Side-chain swaps in an antibody against an IS605 transposase

The target is an IS605 OrfB family transposase from Clostridia, possibly just one domain of it.

Target sequence: MQTVTLRVKLLKPNKGKLEKMSRMLESYRQACAWFLEQAEILNTTSRTRLNRETYQRARDLFDLNRGTLQCAMLKVLSAKRSSLSQSAGAKRPAHLSLRKQFR

Starting antibody Fv, with heavy (HC) and light (LC) chains each numbered sequentially: VH: QVQLQQSGPELVRPGASVKISCKASGYTSSQDLENWVKQRPGQGLEWIGWILTKYGITKYNEKFKGKATLTVDKSSSTAFMQLSSLTSEDSAVYFCATTGDDGYDYWGQGTTVTVSS VL: DIVMTQAAFSNPVTLGTSASISCRSSKSLVGSNGRTYLYWYLQRPGQSPQLLIYRVSNRFSGVPDRFSGSGSGTDFALRISRVEAEDVGVYYCGQDRGLRLTFGTGTKLELK

Predicted starting complex, target first:
């Protein structure tokens, strides 16, 4: 599971703020899993192509701001590129490792 | 092909809740949206909301927030809509319908909910 | 908040002649990918809606070729050549741009 680094002030959050943060983190995790699935379907590591084909739908599906969605997309692409490079000498397919990483 | 089978008609009292189901068979896509649509007698179609079945993510028409709650049981490919605090305005036929990225659209047979005192 | 406008009734038609049903949207239905998210449905008496046309002009599987869709931007039409008795019902245009569905109020097709 990939964790988004958040630059937030958490000095004394009330229950409402904690609830919103939890929903945002879960939505971010879901967006990462979704972008990975899209990248697998399109068979691409190209930011330009993945963005063109999927970004508007991601905006429609996930209650996340534009910057957070772009972070999710880039995180997935970086992990996919790295995983493909490593799997060249490994027995395990790259897509199975990536699914575990973004669970 | 995808087929959607909805639960049977419901006769309920005002103030109660009802939960209706929509079971998909022949399912082929993990990203299908399961939509719910209301149709009062002699009237048009009104979108309630959808659920993205693989992820459980929902979106609602503002009119139905607090009235409708959408859920899914992934193991049985069954979507549910719960309607709460029923009034006579909730008497309608409720349809489930799938939508996907490729523009395909399949509809259940409809579930009649009748709210009477 | 995209409003879809249809007339409530078409002019009654004679079997075997053509009919045309219009639909207008309050905003463009063209998405960022260039696709136009306009759909046509038929609801026969006592039945569920069924998809006829997706993305303006594409016939759904099993839909006869006498149904055709056209239009762009905000103005759309469904044409039915050689109307048959089974075509009687209410025709809805619908849109799902932004994954928020809205439907027209329906146009009833009647036979003379």
């Amino acid at each position: 599971m990939q964790t988004v680094t958040l630059r937030v002030k958490l000095l004394k959050p009330n229950k409402g703020k904690l609830e919103k943060m939890s929903r945002m983190l879960e939505s971010y995790r879901q967006a990462c899993a979704w972008f990975l699935e899209q990248a697998e379907i399109l068979n691409t590591t190209s930011r330009t192509r993945l963005n063109r084909e999927t970004y508007q739908r991601a905006r429609d599906l996930f209650d996340l701001n534009r910057g957070t969605l772009q972070c999710a997309m880039l995180k997935v692409l970086s992990a996919k590129r790295s995983s493909l490079s490593q799997s060249a000498g490994a027995k395990r397919p790259a897509h199975l490792s990536l699914r575990k990483q973004f669970r | 092909q995808v087929q959607l089978q909805q639960s049977g008609p419901e006769l309920v009292r005002p103030g109660a809740s009802v939960k209706i189901s929509c079971k998909a068979s022949g399912y082929t896509s993990s990203q299908d949206l399961e939509n719910w649509v209301k149709q009062r007698p002699g009237q048009g179609l009104e979108w309630i909301g959808w659920i993205l079945t693989k992820y459980g993510i929902t979106k609602y028409n503002e009119k139905f927030k607090g009235k409708a709650t959408l859920t899914v049981d992934k193991s049985s490919s069954t979507a549910f809509m719960q309607l709460s605090s029923l009034t006579s305005e909730d008497s309608a036929v409720y349809f489930c319908a799938t939508t996907g990225d490729d523009g395909y659209d399949y509809w259940g047979q409809g579930t009649t909910v009748t709210v009477s005192s | 908040d995209i409003v879809m406008t249809q007339a409530a009734f078409s002019n009654p038609v004679t079997l075997g002649t053509s009919a045309s049903i219009s639909c207008r949207s309050s905003k463009s239905l063209v998405g960022s990918n260039g696709r136009t998210y306009l759909y046509w449905y038929l609801q026969r008496p006592g039945q569920s809606p069924q998809l006829l046309i997706y993305r303006v002009s594409n016939r759904f599987s099993g839909v006869p070729d006498r149904f055709s869709g056209s239009g762009s931007g905000t103005d759309f039409a469904l044409r039915i050549s050689r109307v048959e008795a089974e075509d009687v019902g209410v025709y809805y245009c619908g849109q799902d741009r932004g994954l928020r569905l809205t439907f027209g109020t329906g146009t009833k097709l009647e036979l003379k």

Every structure and outcome here comes from computer prediction, and none has been measured.

Q: Does HC Asp101Trp + LC Gly98Asn reduce the binder's predicted hold on the target?

A: No, the modelled hold becomes firmer. HC Asp101 forms a salt bridge with target Arg57, whereas tryptophan lies against both Arg57 and Trp34, perhaps a worthwhile trade of charge for buried surface. LC position 98 only grazes target Asp60 either way. Elsewhere, LC Ser32 gains a backbone hydrogen bond to target Gln56, and LC Arg35 a salt bridge to Glu53. The credit is shared, and this variant becomes the reference, the best design so far, on which new swaps are made.

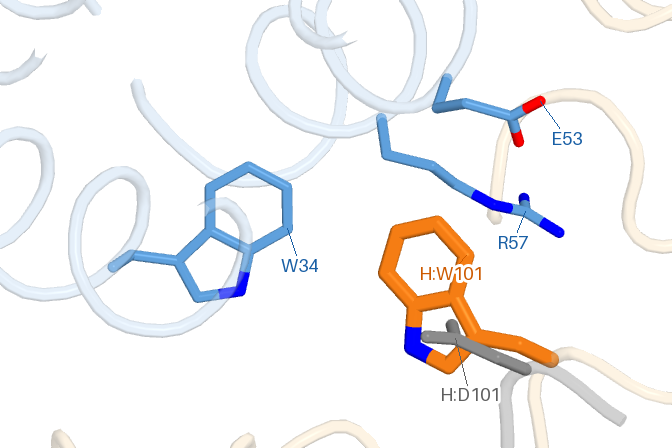
HC Asp101Trp, with the old side chain gray, the new one orange, and target Trp34, Glu53 and Arg57 blue. Dashes in these pictures mark polar contacts in a single prediction; the text goes by what most predictions agree on, which may be fewer bonds.

Q: Would LC Leu99Tyr be a gain or a loss for predicted binding?

A: A large loss. LC Leu99 nestles against target Arg57, Asp60 and Leu61, and with tyrosine the model cannot place the antibody reliably. A rigid ring probably fits this spot less well than compact, branched leucine. The reference stands.

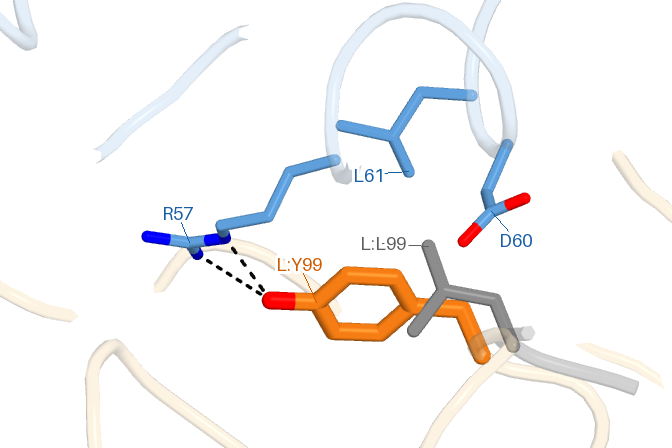
LC Leu99Tyr with target Arg57, Asp60 and Leu61.

Q: Does HC Tyr55Trp + LC Leu99Met push computed affinity up or down?

A: Far down, so both are dropped. HC Tyr55 rests against target Gln30 and Trp34, with a backbone hydrogen bond to Gln30. Tryptophan adds bulk there, while methionine removes the branching of LC Leu99. No dependable complex emerges, and either swap could be responsible.

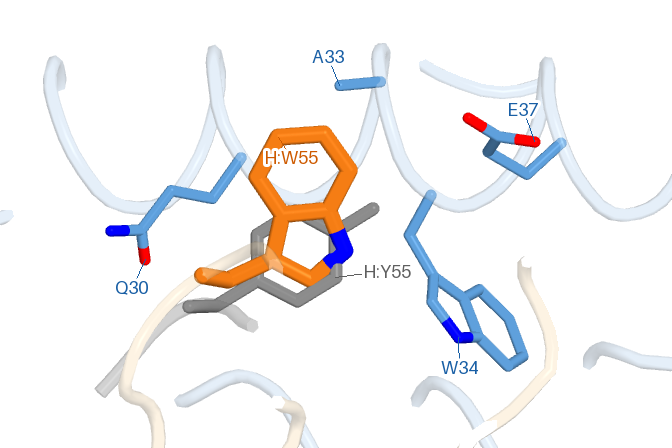
HC Tyr55Trp with target Gln30, Ala33, Trp34 and Glu37.

Q: Does HC Thr53Pro leave predicted binding unchanged?

A: No, it goes up, and proline joins the reference. Neither residue keeps a steady contact with the target, so contacts do not explain the gain. Proline restricts the backbone and might steady CDR-H2, the loop carrying HC Leu52 and Tyr55.

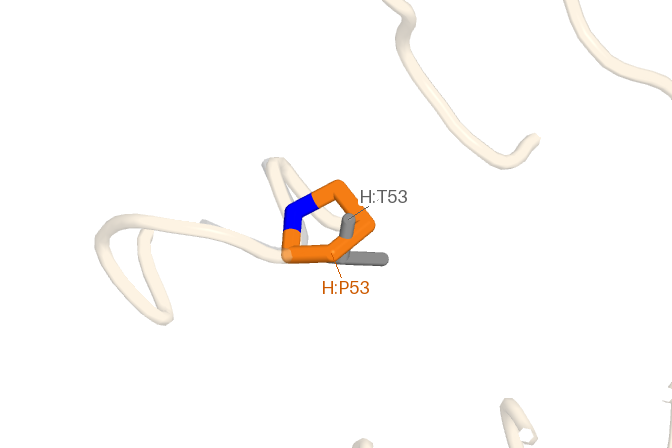
HC Thr53Pro, with no target residue near enough to draw.

Q: Does HC Trp50Lys + LC Leu99Trp weaken the modelled grip?

A: Yes, severely, and the reference stays. Both original residues touch target Leu61, and the variant has no trustworthy docking. Putting a charge beside that greasy side chain could be costly, as could crowding it with a larger ring.

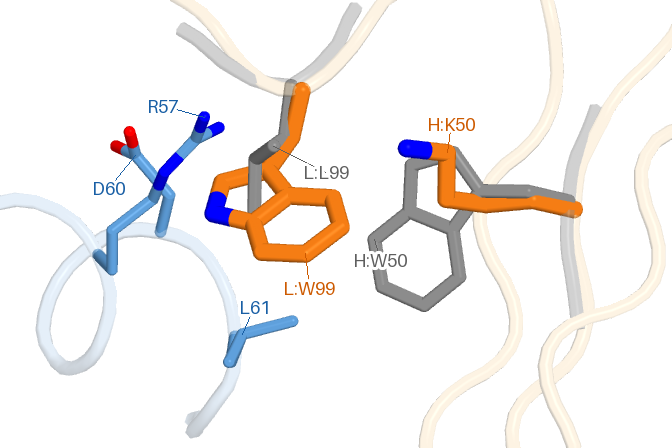
LC Leu99Trp and HC Trp50Lys with target Arg57, Asp60 and Leu61.

Q: Would HC Gly100Ser be a gain or a loss for computed binding?

A: Neither, to any clear degree. This CDR-H3 position makes no lasting target contact as glycine or serine, so a small side chain seems merely tolerated. Glycine stays.

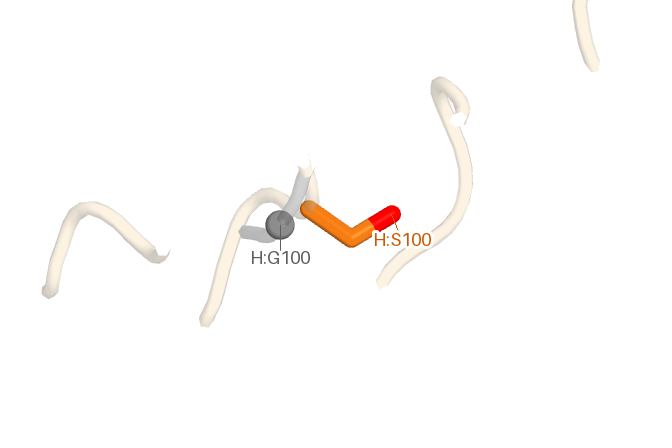
HC Gly100Ser, with no target residue within drawing range.

Q: Which way does HC Ser30Asn + HC Ile57Thr move predicted affinity?

A: Sharply down. In the reference, HC Ser30 hydrogen-bonds to target Glu37, and HC Ile57 leans on Phe62 in a target loop. The variant's placement is too uncertain to read. Smaller, more polar threonine may cover the ring poorly, though asparagine could also be at fault. Neither is kept.

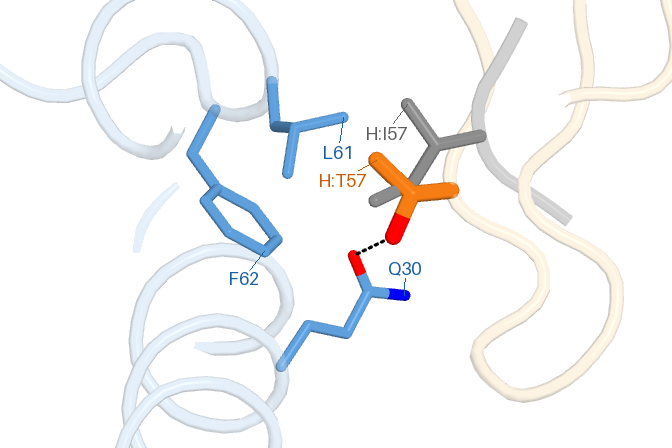
HC Ile57Thr with target Gln30, Leu61 and Phe62.

Q: Is modelled binding the same after HC Ile57Asn + LC Gly31Asn?

A: No, it falls, and the pair is discarded. HC Asn57 gives up the contact with target Phe62 for a hydrogen bond to the Leu61 backbone, while LC position 31 still only brushes Gln56. HC Leu52 also loses target Leu61, and LC Ser32 its bond to Gln56. The new polar contact apparently cannot cover these losses.

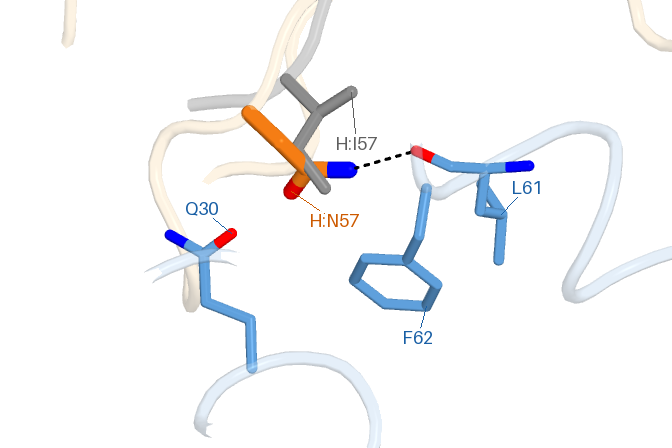
HC Ile57Asn with target Gln30, Leu61 and Phe62.

Q: Does LC Gly31Leu loosen the predicted hold?

A: No, it is about the same. Leucine reaches target Gln56 and Arg57, where glycine hardly makes contact. However, HC Leu52 comes off target Leu61 and LC Ser32 loses its bond to Gln56. Gains and losses plausibly cancel, and the reference is unchanged.

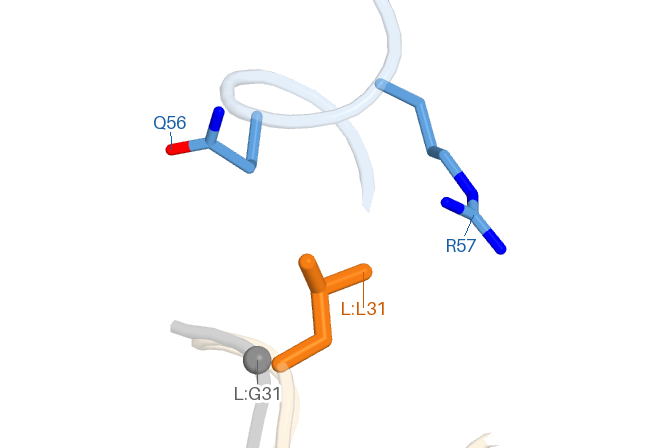
LC Gly31Leu with target Gln56 and Arg57.

Q: Would HC Trp101Gln + LC Ser32Asn help or hurt predicted binding?

A: It helps, giving a new reference. HC Trp101, by now lying against target Trp34, Glu53 and Thr54, gives way to a glutamine that hydrogen-bonds to Gln38 and rests along Arg57. LC Asn32 keeps the backbone bond to target Gln56 and fits more closely against it. Amides may suit these polar helical surfaces, although neither swap is tested alone.

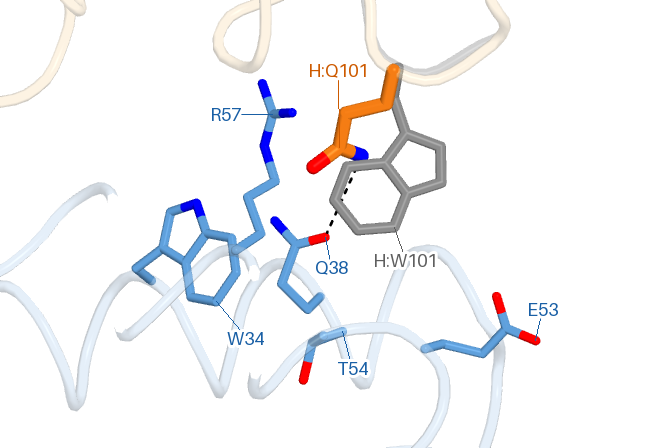
HC Trp101Gln with target Trp34, Gln38, Glu53, Thr54 and Arg57.

Q: Does HC Gln31Arg + HC Trp50Val raise or lower computed affinity?

A: It lowers it, so neither swap stays. HC Gln31 hydrogen-bonds to target Trp34, Glu37 and Gln38 and touches Ile41, but arginine holds none of these. An amide both donates and accepts hydrogen bonds, while arginine's side chain only donates. Valine, probably too short, also loses the contact HC Trp50 makes with target Leu61.

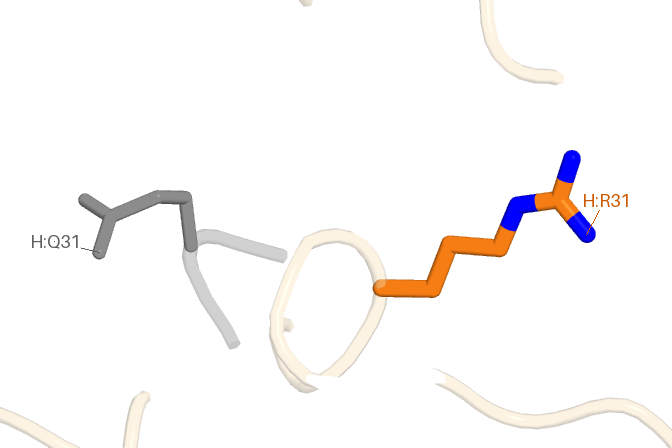
HC Gln31Arg, with the old binder overlaid on the new pose and no target residue close enough to show.

Q: Does HC Lys59Glu leave computed binding as it is?

A: No, it drops steeply, and lysine is retained. HC Lys59 only skims target Asp60 and Leu61, yet glutamate leaves the model without a convincing complex. Repulsion from Asp60 is a likely cause, suggesting that charge matters even where contact is light.

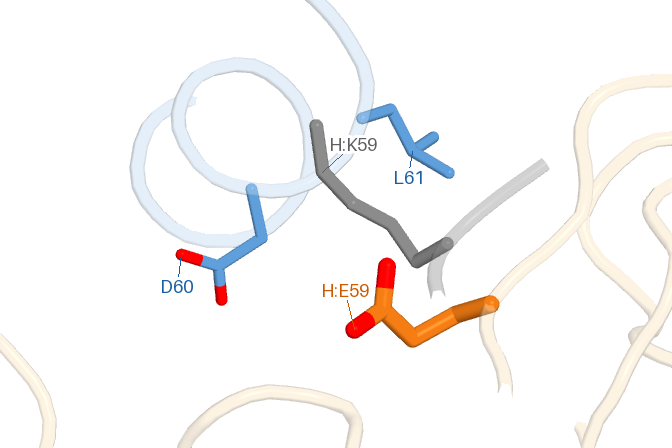
HC Lys59Glu with target Asp60 and Leu61.

Q: Does HC Leu52Phe reduce the modelled hold?

A: No, it becomes firmer, and this variant is the new reference. Leucine touches target Leu61, while phenylalanine spans Leu61 and Trp34. The broader ring seems to fill this hydrophobic patch better, even though HC Ser30 loses its hydrogen bond to target Glu37.

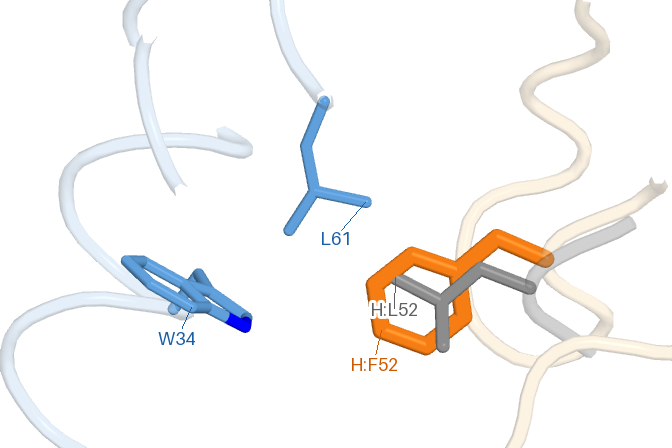
HC Leu52Phe with target Trp34 and Leu61.

Q: Is LC Asn98Tyr a predicted gain or loss?

A: A loss, so asparagine remains. Both residues just graze target Asp60. LC Arg97 gains a hydrogen bond to target Gln56 and HC Tyr55 slips off Ala33, but these shifts offer no clear explanation.

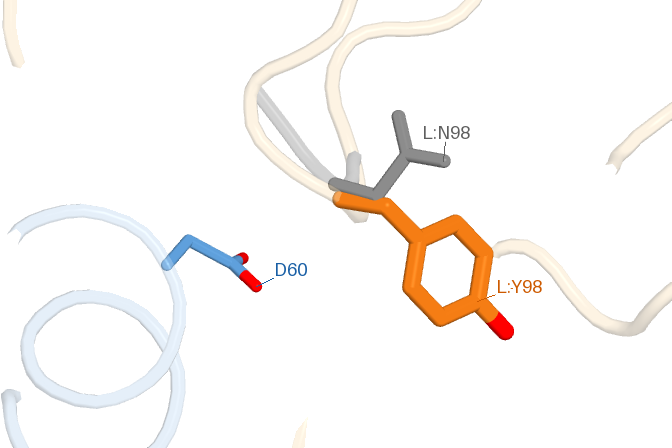
LC Asn98Tyr with target Asp60.

Q: Does HC Ile57Tyr send expected affinity up or down?

A: A long way down, and the reference holds. Isoleucine sits against target Phe62, whereas tyrosine yields no credible binding arrangement. Together with the threonine and asparagine variants, this suggests the site prefers a medium-sized, nonpolar side chain.

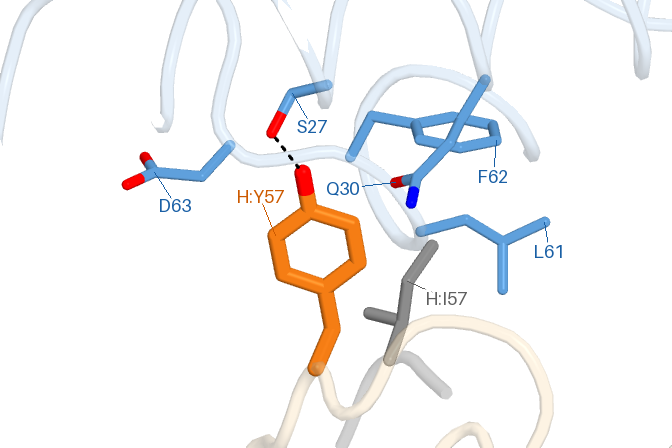
HC Ile57Tyr with target Ser27, Gln30, Leu61, Phe62 and Asp63.

Q: Does HC Tyr55Met + HC Lys59Arg leave modelled binding unchanged?

A: No, it falls heavily, and both are set aside. Methionine still touches target Gln30, Ala33 and Trp34, and adds Phe62, but loses tyrosine's hydrogen bonds to Gln30, Trp34 and Glu37. HC Arg59 bonds to the target Asp60 backbone, yet the antibody shifts and HC Gln101 loses its bond to Gln38. Tyrosine's polar anchoring may be the missing piece, though arginine cannot be cleared.

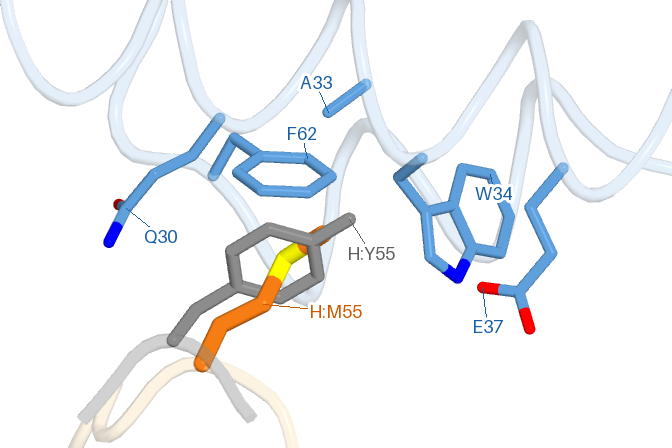
HC Tyr55Met with target Gln30, Ala33, Trp34, Glu37 and Phe62.

The best design overall carries HC Leu52Phe + HC Thr53Pro + HC Asp101Gln + LC Ser32Asn + LC Gly98Asn. It is predicted to bind far better than the start, with a confidently modelled interface.

Final sequence: VH: QVQLQQSGPELVRPGASVKISCKASGYTSSQDLENWVKQRPGQGLEWIGWIFPKYGITKYNEKFKGKATLTVDKSSSTAFMQLSSLTSEDSAVYFCATTGQDGYDYWGQGTTVTVSS VL: DIVMTQAAFSNPVTLGTSASISCRSSKSLVGNNGRTYLYWYLQRPGQSPQLLIYRVSNRFSGVPDRFSGSGSGTDFALRISRVEAEDVGVYYCGQDRNLRLTFGTGTKLELK

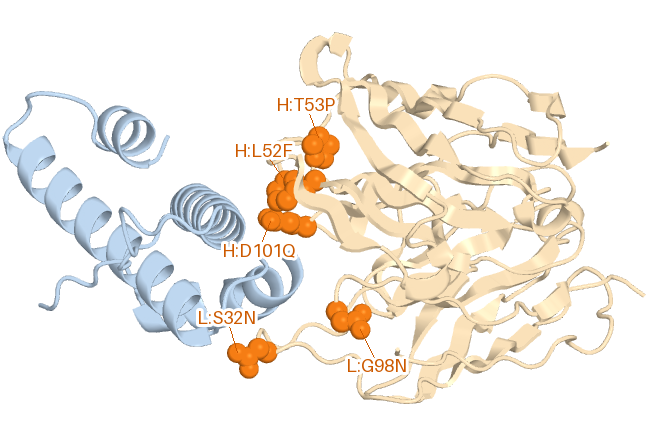
The whole final complex, with the target pale blue, the binder pale orange and side chains that differ from the start as orange spheres.

For this target, the predictions favor a closely fitted hydrophobic center. HC Leu33, Trp50 and Phe52 and LC Leu99 surround target Leu61, with HC Phe52 extending to Trp34 and HC Ile57 covering Phe62. Behind them, they favor proline at HC position 53.

Around that center, they favor hydrogen bonds and complementary charge: HC Tyr55 along target Gln30, Trp34 and Glu37, HC Gln31 and Gln101 toward Gln38, and LC Asn32 at Gln56. HC Lys54 and LC Arg35 pair with target Glu37 and Glu53, respectively.

They disfavor tyrosine at HC 57, LC 98 or LC 99, and a negative charge at HC 59, near target Asp60. Replacing HC Gln31, Trp50 or Tyr55 also looks risky, although that evidence comes only from paired swaps.